The binder covers a mostly helical surface of a DUF2783 domain-containing protein from Azospirillum, where methionines and alanines lie among charged and polar residues.

Target sequence: MTDNLPARVAALELLVEQLIYERVMMTDSPDTAVRTAMGMLTQMASERPGVPPAAVGALADVLAQVMMRLEESR

Starting antibody Fv: VH: EVQLVQSGAEVKKPGASVKVSCKASGYTFTLYFMHWVRQAPGQGLEWIGGIFPIVGKTFYRRKFQGRVTMTADTSTSTVYMELSSLRSEDTAVYYCARQLIQEGYFDYWGQGTLVTVSS VL: DVQVTQSPSSLSASVGDRVTITCRSSESLLYSDGKNRLSWYLHKPGKAPQLLIYEASNRASGVPDRFSGSGSGTDFTLTISSLQPEDFATYYCQQSLYLKSTFGQGTKVEIK

The predicted pose of the binder on its target:
Amino acid sequence: MTDNLPARVAALELLVEQLIYERVMMTDSPDTAVRTAMGMLTQMASERPGVPPAAVGALADVLAQVMMRLEESR
Amino acid sequence: EVQLVQSGAEVKKPGASVKVSCKASGYTFTLYFMHWVRQAPGQGLEWIGGIFPIVGKTFYRRKFQGRVTMTADTSTSTVYMELSSLRSEDTAVYYCARQLIQEGYFDYWGQGTLVTVSS
Amino acid sequence: DVQVTQSPSSLSASVGDRVTITCRSSESLLYSDGKNRLSWYLHKPGKAPQLLIYEASNRASGVPDRFSGSGSGTDFTLTISSLQPEDFATYYCQQSLYLKSTFGQGTKVEIK
Repeated sequence: MTDNLPARVAALELLVEQLIYERVMMTDSPDTAVRTAMGMLTQMASERPGVPPAAVGALADVLAQVMMRLEESR
Repeated sequence: EVQLVQSGAEVKKPGASVKVSCKASGYTFTLYFMHWVRQAPGQGLEWIGGIFPIVGKTFYRRKFQGRVTMTADTSTSTVYMELSSLRSEDTAVYYCARQLIQEGYFDYWGQGTLVTVSS
Repeated sequence: DVQVTQSPSSLSASVGDRVTITCRSSESLLYSDGKNRLSWYLHKPGKAPQLLIYEASNRASGVPDRFSGSGSGTDFTLTISSLQPEDFATYYCQQSLYLKSTFGQGTKVEIK
């Protein structure tokens, strides 16, 4: 079985982005929800040395896509 | 102490580009959006756009879309704004200003950079 | 785009006067958390703008209590209860409901 890891990771990131988008759209304030999550992430990264920078960057990128998607839909 | 220090005044000809820098210190750079706001002579404050430095995502006022590019260098805590195809109407003082990403206000501003566009 | 409009565009006043400036938004600035995404700034020539009021009614650090903000939703007011010589400046409201911000056109407060 050919397992293309970059393609599988890209697919999972798109799925996670869509799930986060749908989850925040269930809240009364989707923009506040995603910006709060991003603020908590960046604060955690700045305060905890054990969090890998690459993992923080990947999560930040997904959350930023959700933020931009919300902005575009207005 | 929070500081936003901008690059010095620029004189440009119409059609050229200008790149203004804003170096941040005294706070956690990645917790804040950085915005750019300008004031042309005799005019009010005009929001140009902003950037989220941790991921480099930008959001621009539609009027400037296609002419403005904002970038960030997290290793130097510096943001840049480049405005291309300059016109005399772009003569203004350009400010950077920070916004905590959970909030909705600009609590600290750079000292301003005068950009003069003249033939 | 969310638009904000200030009134008046300019006014003349004397030291000691009560000054009222209004800001109206094209859509509600009230978040579900009960906070309004409306701020007021003071701007003098040759200086950077200065935050006066955030969340419609909270004074920023170091701002004298003669400055007050009020309103909710679409209609907001900045009041200077007793104008001082250092208060002659241009005042701006700013909406920040989403990522893209908008400033009002400004209100110039001039000495009579």

Binder residues carry H: for the heavy chain or L: for the light, numbered sequentially along each, while target residues have no prefix. All structures and effects on binding are computed, reflecting a prediction model's judgment of the interface rather than any measurement. Each step mutates the best design so far, the incumbent, and is compared with it.

The first step, L:Y31Q in CDR-L1, is predicted to boost binding. The starting design has no reliable placement on the target, whereas the variant settles into one, with the glutamine hydrogen-bonded to D31. An amide is a good donor to a carboxylate and may help anchor the loop, though there are no earlier contacts to compare. This variant becomes the incumbent.

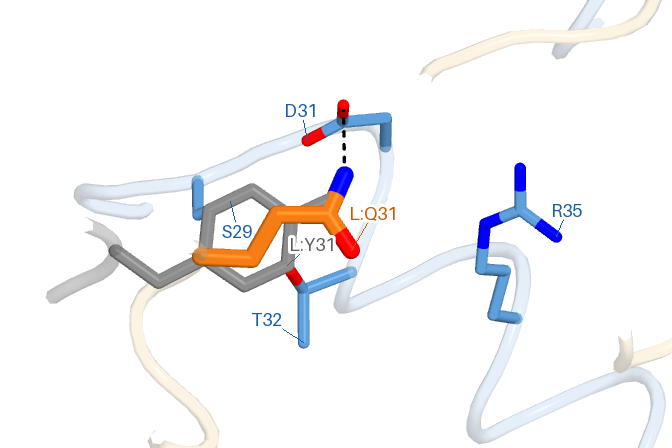
L:Y31Q is shown with the old side chain in gray, the new in orange, and target residues S29, D31, T32 and R35 in blue. In every panel, a dashed line is a polar contact in that particular model; some don't hold up in repeat predictions, and the text doesn't count them.

H:Q102T, in CDR-H3, is predicted to diminish binding sharply. The glutamine lies along M38, G39 and T42, hydrogen-bonding to T42 and, through its backbone, to R35. With threonine, the model cannot place the binder confidently. The shorter, branched side chain probably cannot span this stretch of helix, and glutamine stays.

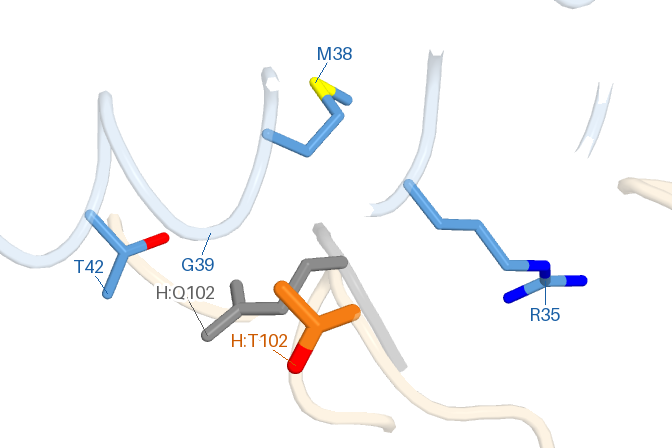
H:Q102T is shown beside R35, M38, G39 and T42.

Pairing L:R37Q in CDR-L1 with L:L99N in CDR-L3 diminishes predicted binding. In the incumbent, L:R37 sits near the like charge of R35, while L:L99 rests on M67 and M68 and makes a backbone hydrogen bond to E71. The variant's pose is uncertain. Losing a hydrophobic partner for the methionines may outweigh any relief from repulsion, but the two effects cannot be separated.

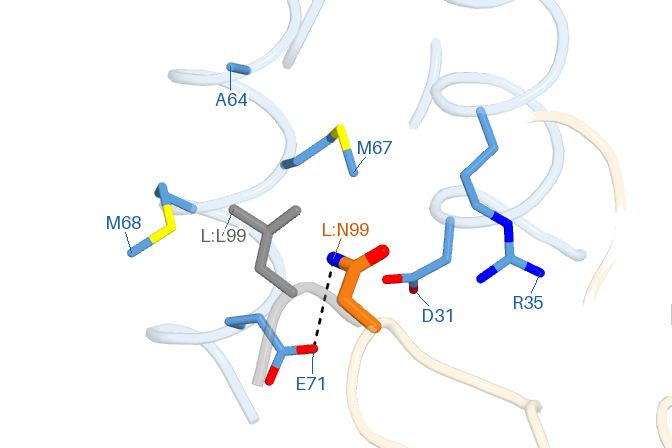
L:L99N is shown with target residues including M67, M68 and E71.

With H:L31S in CDR-H1, predicted binding is essentially unchanged. Leucine touches T42 and A45, whereas serine finds no lasting partner. Elsewhere, H:F52 gains contact with M38 and H:V55 with A60, while H:Q102 loses M38 and G39 and H:K57 loses Q65. The leucine's contacts appear dispensable, but without an advantage the variant is not kept.

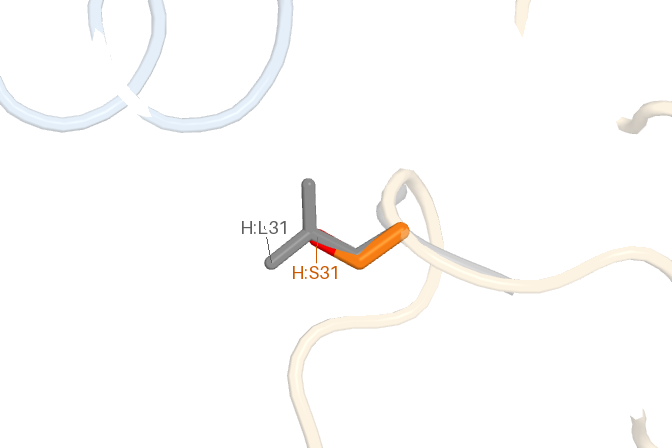
H:L31S is shown with the old binder laid onto the new pose and no target residue close enough to draw.

The next step combines H:L31Y with L:Y98E in CDR-L3 and is predicted to diminish binding. No dependable pose emerges. L:Y98 lies against D31, E71 and R74 in the incumbent, so glutamate would bring a negative charge near acidic residues. That is a plausible cause, although the larger ring at H:31 could also crowd T42 and A45.

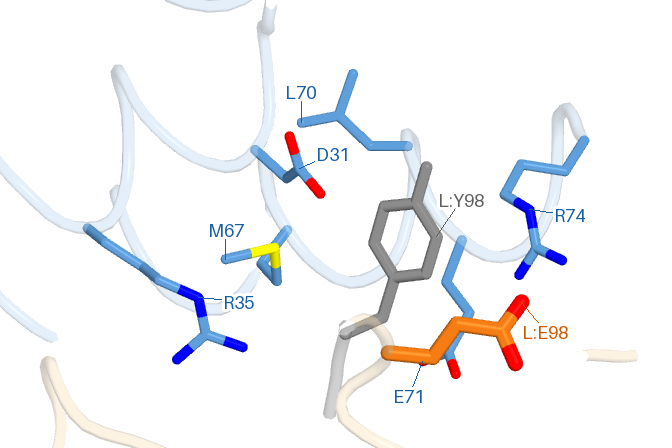
L:Y98E is laid onto the earlier design's pose, near D31, L70, E71 and R74.

L:Y98F leaves predicted binding about where it was. Phenylalanine keeps the contacts with D31, E71 and R74 and adds M67 and L70, while H:K57 slips from Q65 and L:L99 loses its backbone hydrogen bond to E71. The ring seems able to do its job without the hydroxyl. The incumbent retains tyrosine.

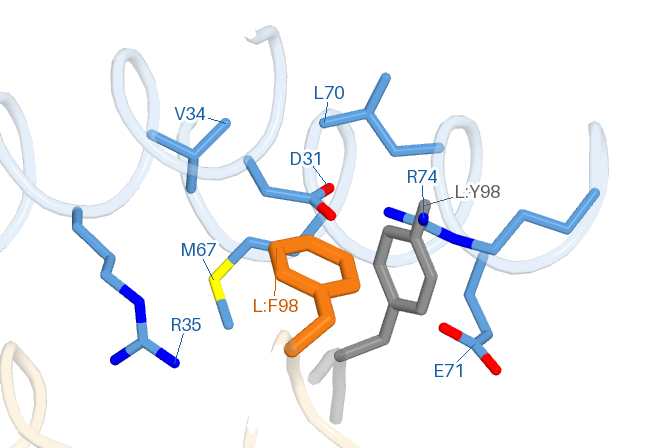
L:Y98F is shown among D31, M67, L70, E71 and R74.

Together, H:L31N and the CDR-L3 mutation L:K100E are predicted to diminish binding greatly. L:K100 leans against E71 and hydrogen-bonds to it through the backbone, and the variant cannot be placed with confidence. Reversing a charge beside E71 plausibly causes repulsion. Since serine is tolerated at H:31, suspicion falls more on the glutamate, but neither mutation is tested alone.

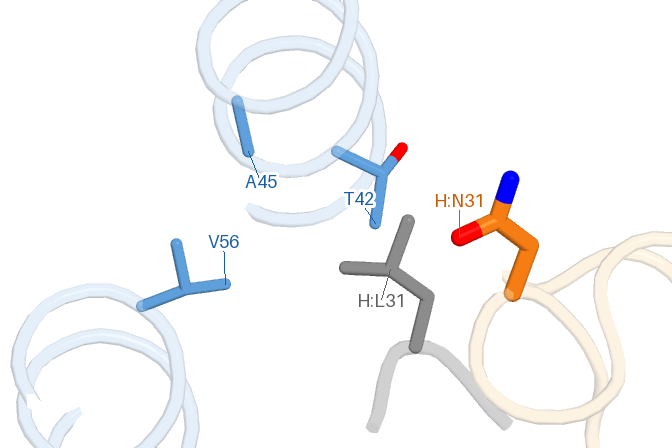
H:L31N is shown near T42, A45 and V56.

L:Y98K is predicted to diminish binding, and it leaves the pose unresolved. A positive charge might seem suited to D31 and E71, but R74 is also a neighbor, and lysine lacks tyrosine's broad, flat face. Read alongside the phenylalanine result, this suggests that the site favors an aromatic ring.

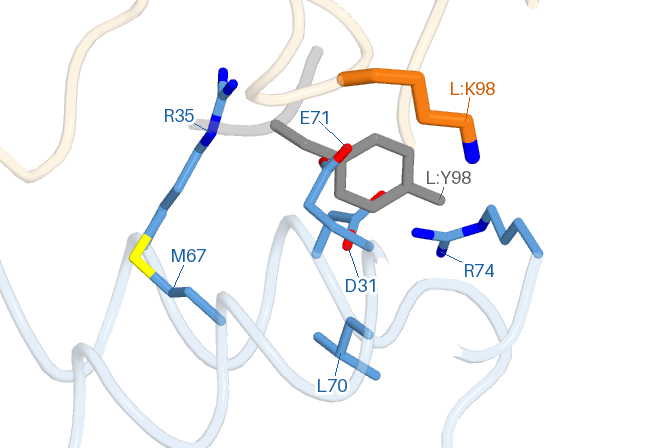
L:Y98K is shown with D31, R35, E71 and R74 among its neighbors.

Introducing L:S32Y into CDR-L1 makes little difference to predicted binding. Serine only grazes S29 and T32, whereas tyrosine lies against D28 and S29 and forms a backbone hydrogen bond to S29. Meanwhile, H:F52 loses contact with A60, H:K57 with Q65, and H:Q102 its packing against T42. These losses may cancel the local gain, and serine stays.

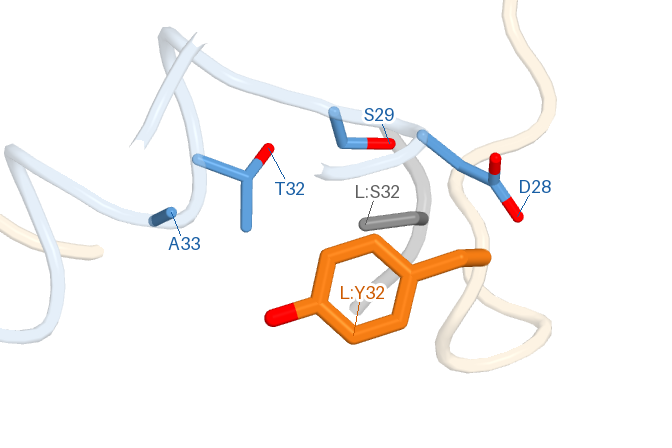
L:S32Y is shown beside D28, S29, T32 and A33.

H:G104Y, in CDR-H3, is predicted to boost binding. Glycine scarcely reaches R35, but tyrosine packs against it, and aromatic rings generally make good partners for arginine's flat, charged end. The pose also shifts: H:F52 trades A60 for M38, H:I54 trades G57 for A60, H:V55 reaches A60, and H:Q102 leaves M38. The benefit may come from both the ring and this reseating. The variant is the new incumbent.

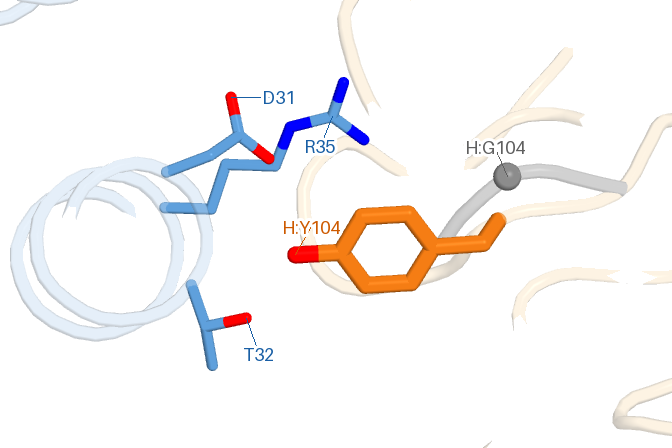
H:G104Y is shown near D31, T32 and R35, with the old binder laid onto the new pose.

Combining H:F52H in CDR-H2 with L:D33N in CDR-L1 strongly diminishes predicted binding. Beforehand, H:F52 nestles against M38 and M67, and L:D33 just brushes T32. Afterward, there is no trustworthy pose to inspect. Histidine is smaller and more polar than phenylalanine and may suit the methionines poorly, but removing the aspartate's charge could matter too.

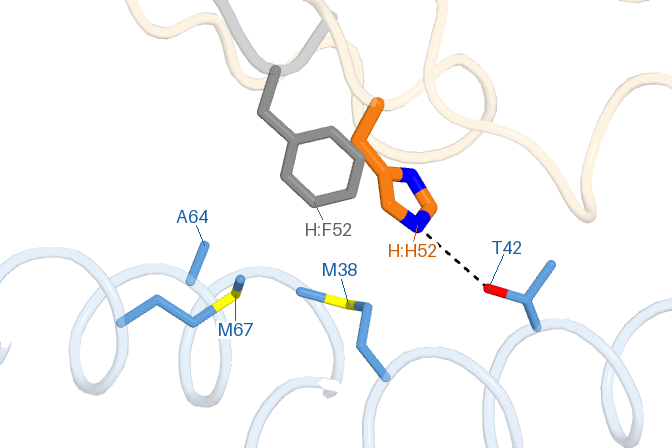
H:F52H is shown with M38, T42, A64 and M67.

H:K57R in CDR-H2, made together with the reversion L:Q31Y, is predicted to boost binding. Arginine preserves lysine's salt bridge to D61 and lies along A64 and Q65 instead of M68. At L:31, glutamine by now hydrogen-bonds to S29, and the tyrosine replacing it covers S29 and D31 and bonds to the backbone of D31. Nearby, L:S32 gains hydrogen bonds to D28 and S29, and the L:D33 backbone bonds to S29, although L:L99 loses its packing against E71.

Both mutations are carried forward, and neither can claim the credit alone. Replacing this same tyrosine was favorable in the first step, so its value may depend on the surrounding residues and the pose.

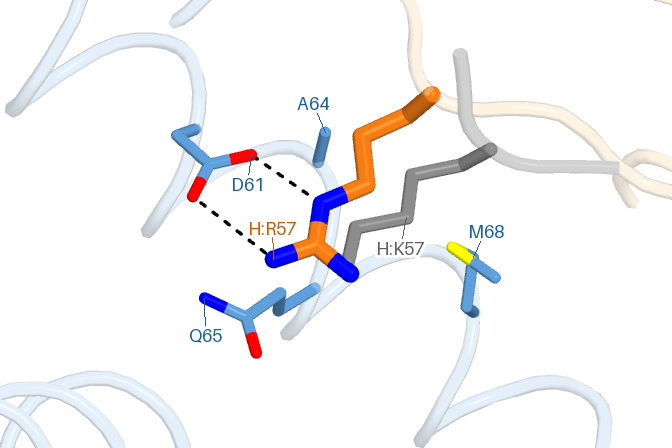
H:K57R is shown beside D61, A64, Q65 and M68.

L:R37F is predicted to diminish binding severely. In this incumbent, the arginine forms a salt bridge with D31 and a hydrogen bond with T32. Phenylalanine can supply neither and makes no steady contact. Some heavy-chain contacts appear, but the L:E27 salt bridge to R74 and the H:I101 backbone bond to R35 are lost. This polar patch seems to call for a charged hydrogen-bond donor.

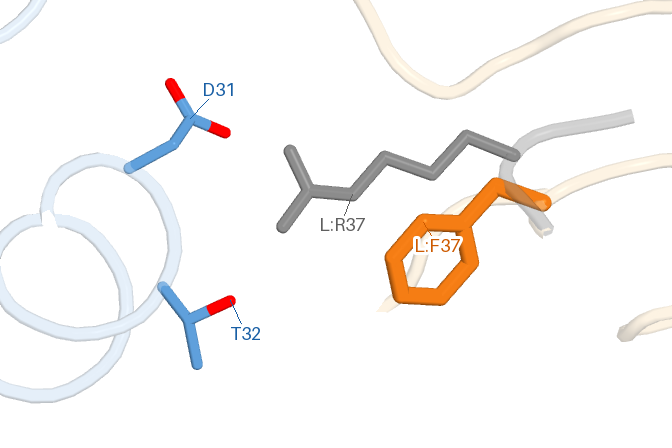
L:R37F is shown next to D31 and T32.

On its own, L:D33N greatly diminishes predicted binding. Aspartate now touches and hydrogen-bonds to T32, with its backbone bonded to S29, while asparagine holds no consistent contact. The neighbors change too: L:S32 loses its bond to S29, and L:Y31 bonds differently to D31. Because the two side chains are nearly the same size, charge or hydrogen-bonding pattern probably organizes this loop. The mutation may also have contributed when paired with H:F52H, though the incumbent was different then.

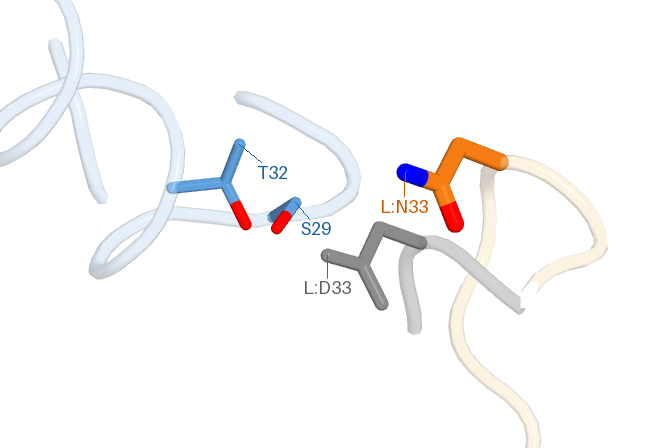
L:D33N is shown next to S29 and T32.

Predicted binding holds steady with H:L31V. Valine touches T42 just as leucine does. Elsewhere, H:Y104 loses a hydrogen bond to D31, and L:R37 comes close to the positive R35. As with serine, the position appears to accept a smaller side chain without benefit, so leucine remains.

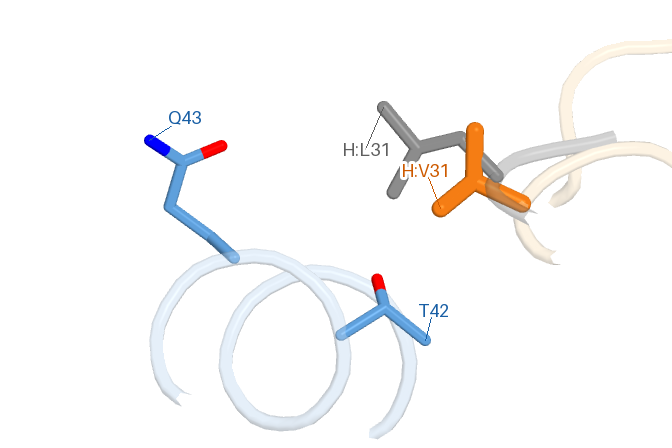
H:L31V is shown near T42 and Q43.

A step joining H:I54R in CDR-H2 to H:L100P in CDR-H3 is predicted to diminish binding. Arginine meets A60 as isoleucine does, and neither residue at H:100 steadily touches the target, so the contacts do not explain the result. Proline might distort the loop, or arginine might be poorly suited to a nonpolar spot.

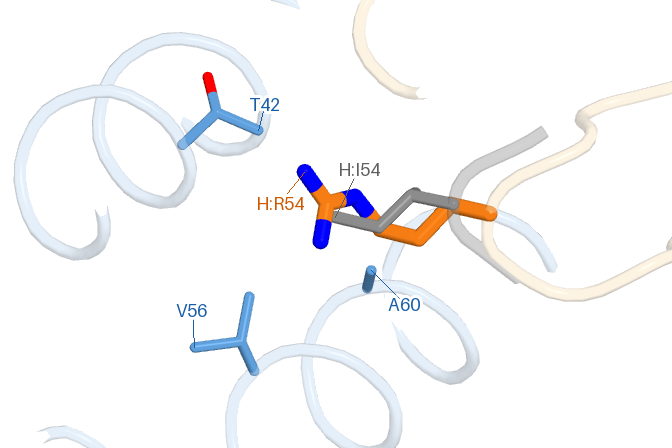
H:I54R is shown with T42, V56 and A60.

H:Y104P with L:L99N is predicted to diminish binding by a wide margin. In the incumbent, H:Y104 rests on R35 and hydrogen-bonds to D31, while L:L99 covers M67 and M68. The variant has no well-defined placement. Proline removes the aromatic ring and restricts the backbone, and asparagine offers the methionines a polar group. Both variants carrying L:L99N fare worse than their incumbents, but neither isolates it.

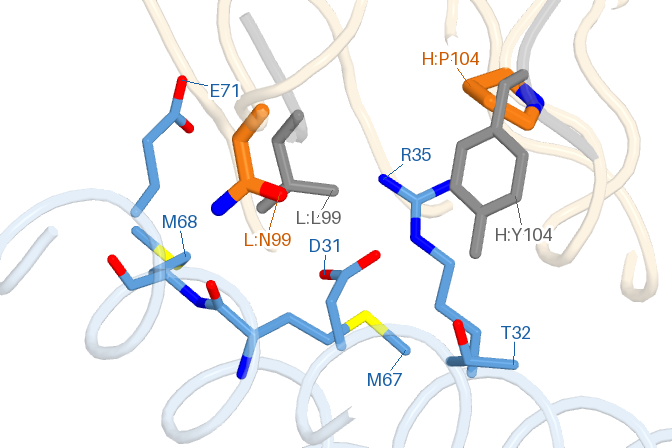
L:L99N and H:Y104P are laid onto the earlier design's pose, near D31, R35, M67, M68 and E71.

The best design overall is the incumbent produced by H:K57R and L:Q31Y. Because L:31 has returned to tyrosine, it differs from the start only by H:K57R and H:G104Y, yet its predicted binding is far better and its interface is confidently modelled.

Final design: VH: EVQLVQSGAEVKKPGASVKVSCKASGYTFTLYFMHWVRQAPGQGLEWIGGIFPIVGRTFYRRKFQGRVTMTADTSTSTVYMELSSLRSEDTAVYYCARQLIQEYYFDYWGQGTLVTVSS VL: DVQVTQSPSSLSASVGDRVTITCRSSESLLYSDGKNRLSWYLHKPGKAPQLLIYEASNRASGVPDRFSGSGSGTDFTLTISSLQPEDFATYYCQQSLYLKSTFGQGTKVEIK

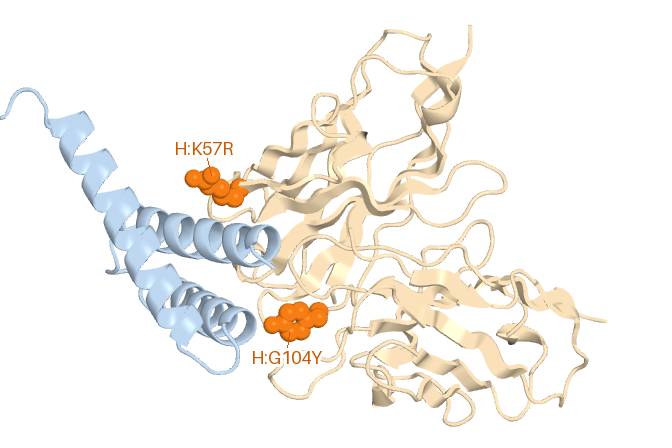
The whole final complex is shown with the target in pale blue, the binder in pale orange, and side chains that differ from the start as orange spheres.

Against this target, the predictions favor a binder that meets the polar stretch from D28 to T32 with a hydrogen-bond network from CDR-L1. Single mutations support arginine at L:37, facing D31, and aspartate at L:33, facing T32, while the preference at L:31 appears to depend on context. Along the helix from R35 to T42, they support tyrosine at H:104 and the long, polar glutamine at H:102.

Near E71 and R74, the predictions favor an aromatic ring at L:98, whether tyrosine or phenylalanine. Paired mutations point more tentatively to hydrophobic side chains at H:52 and L:99 against the methionines, and to arginine at H:57 opposite D61. There is some freedom at H:31, which accepts serine or valine. The changes to avoid are a charge at L:98, shortening H:102 and neutralizing L:33 or L:37, along with, less certainly, an acidic residue at L:100 or proline in CDR-H3.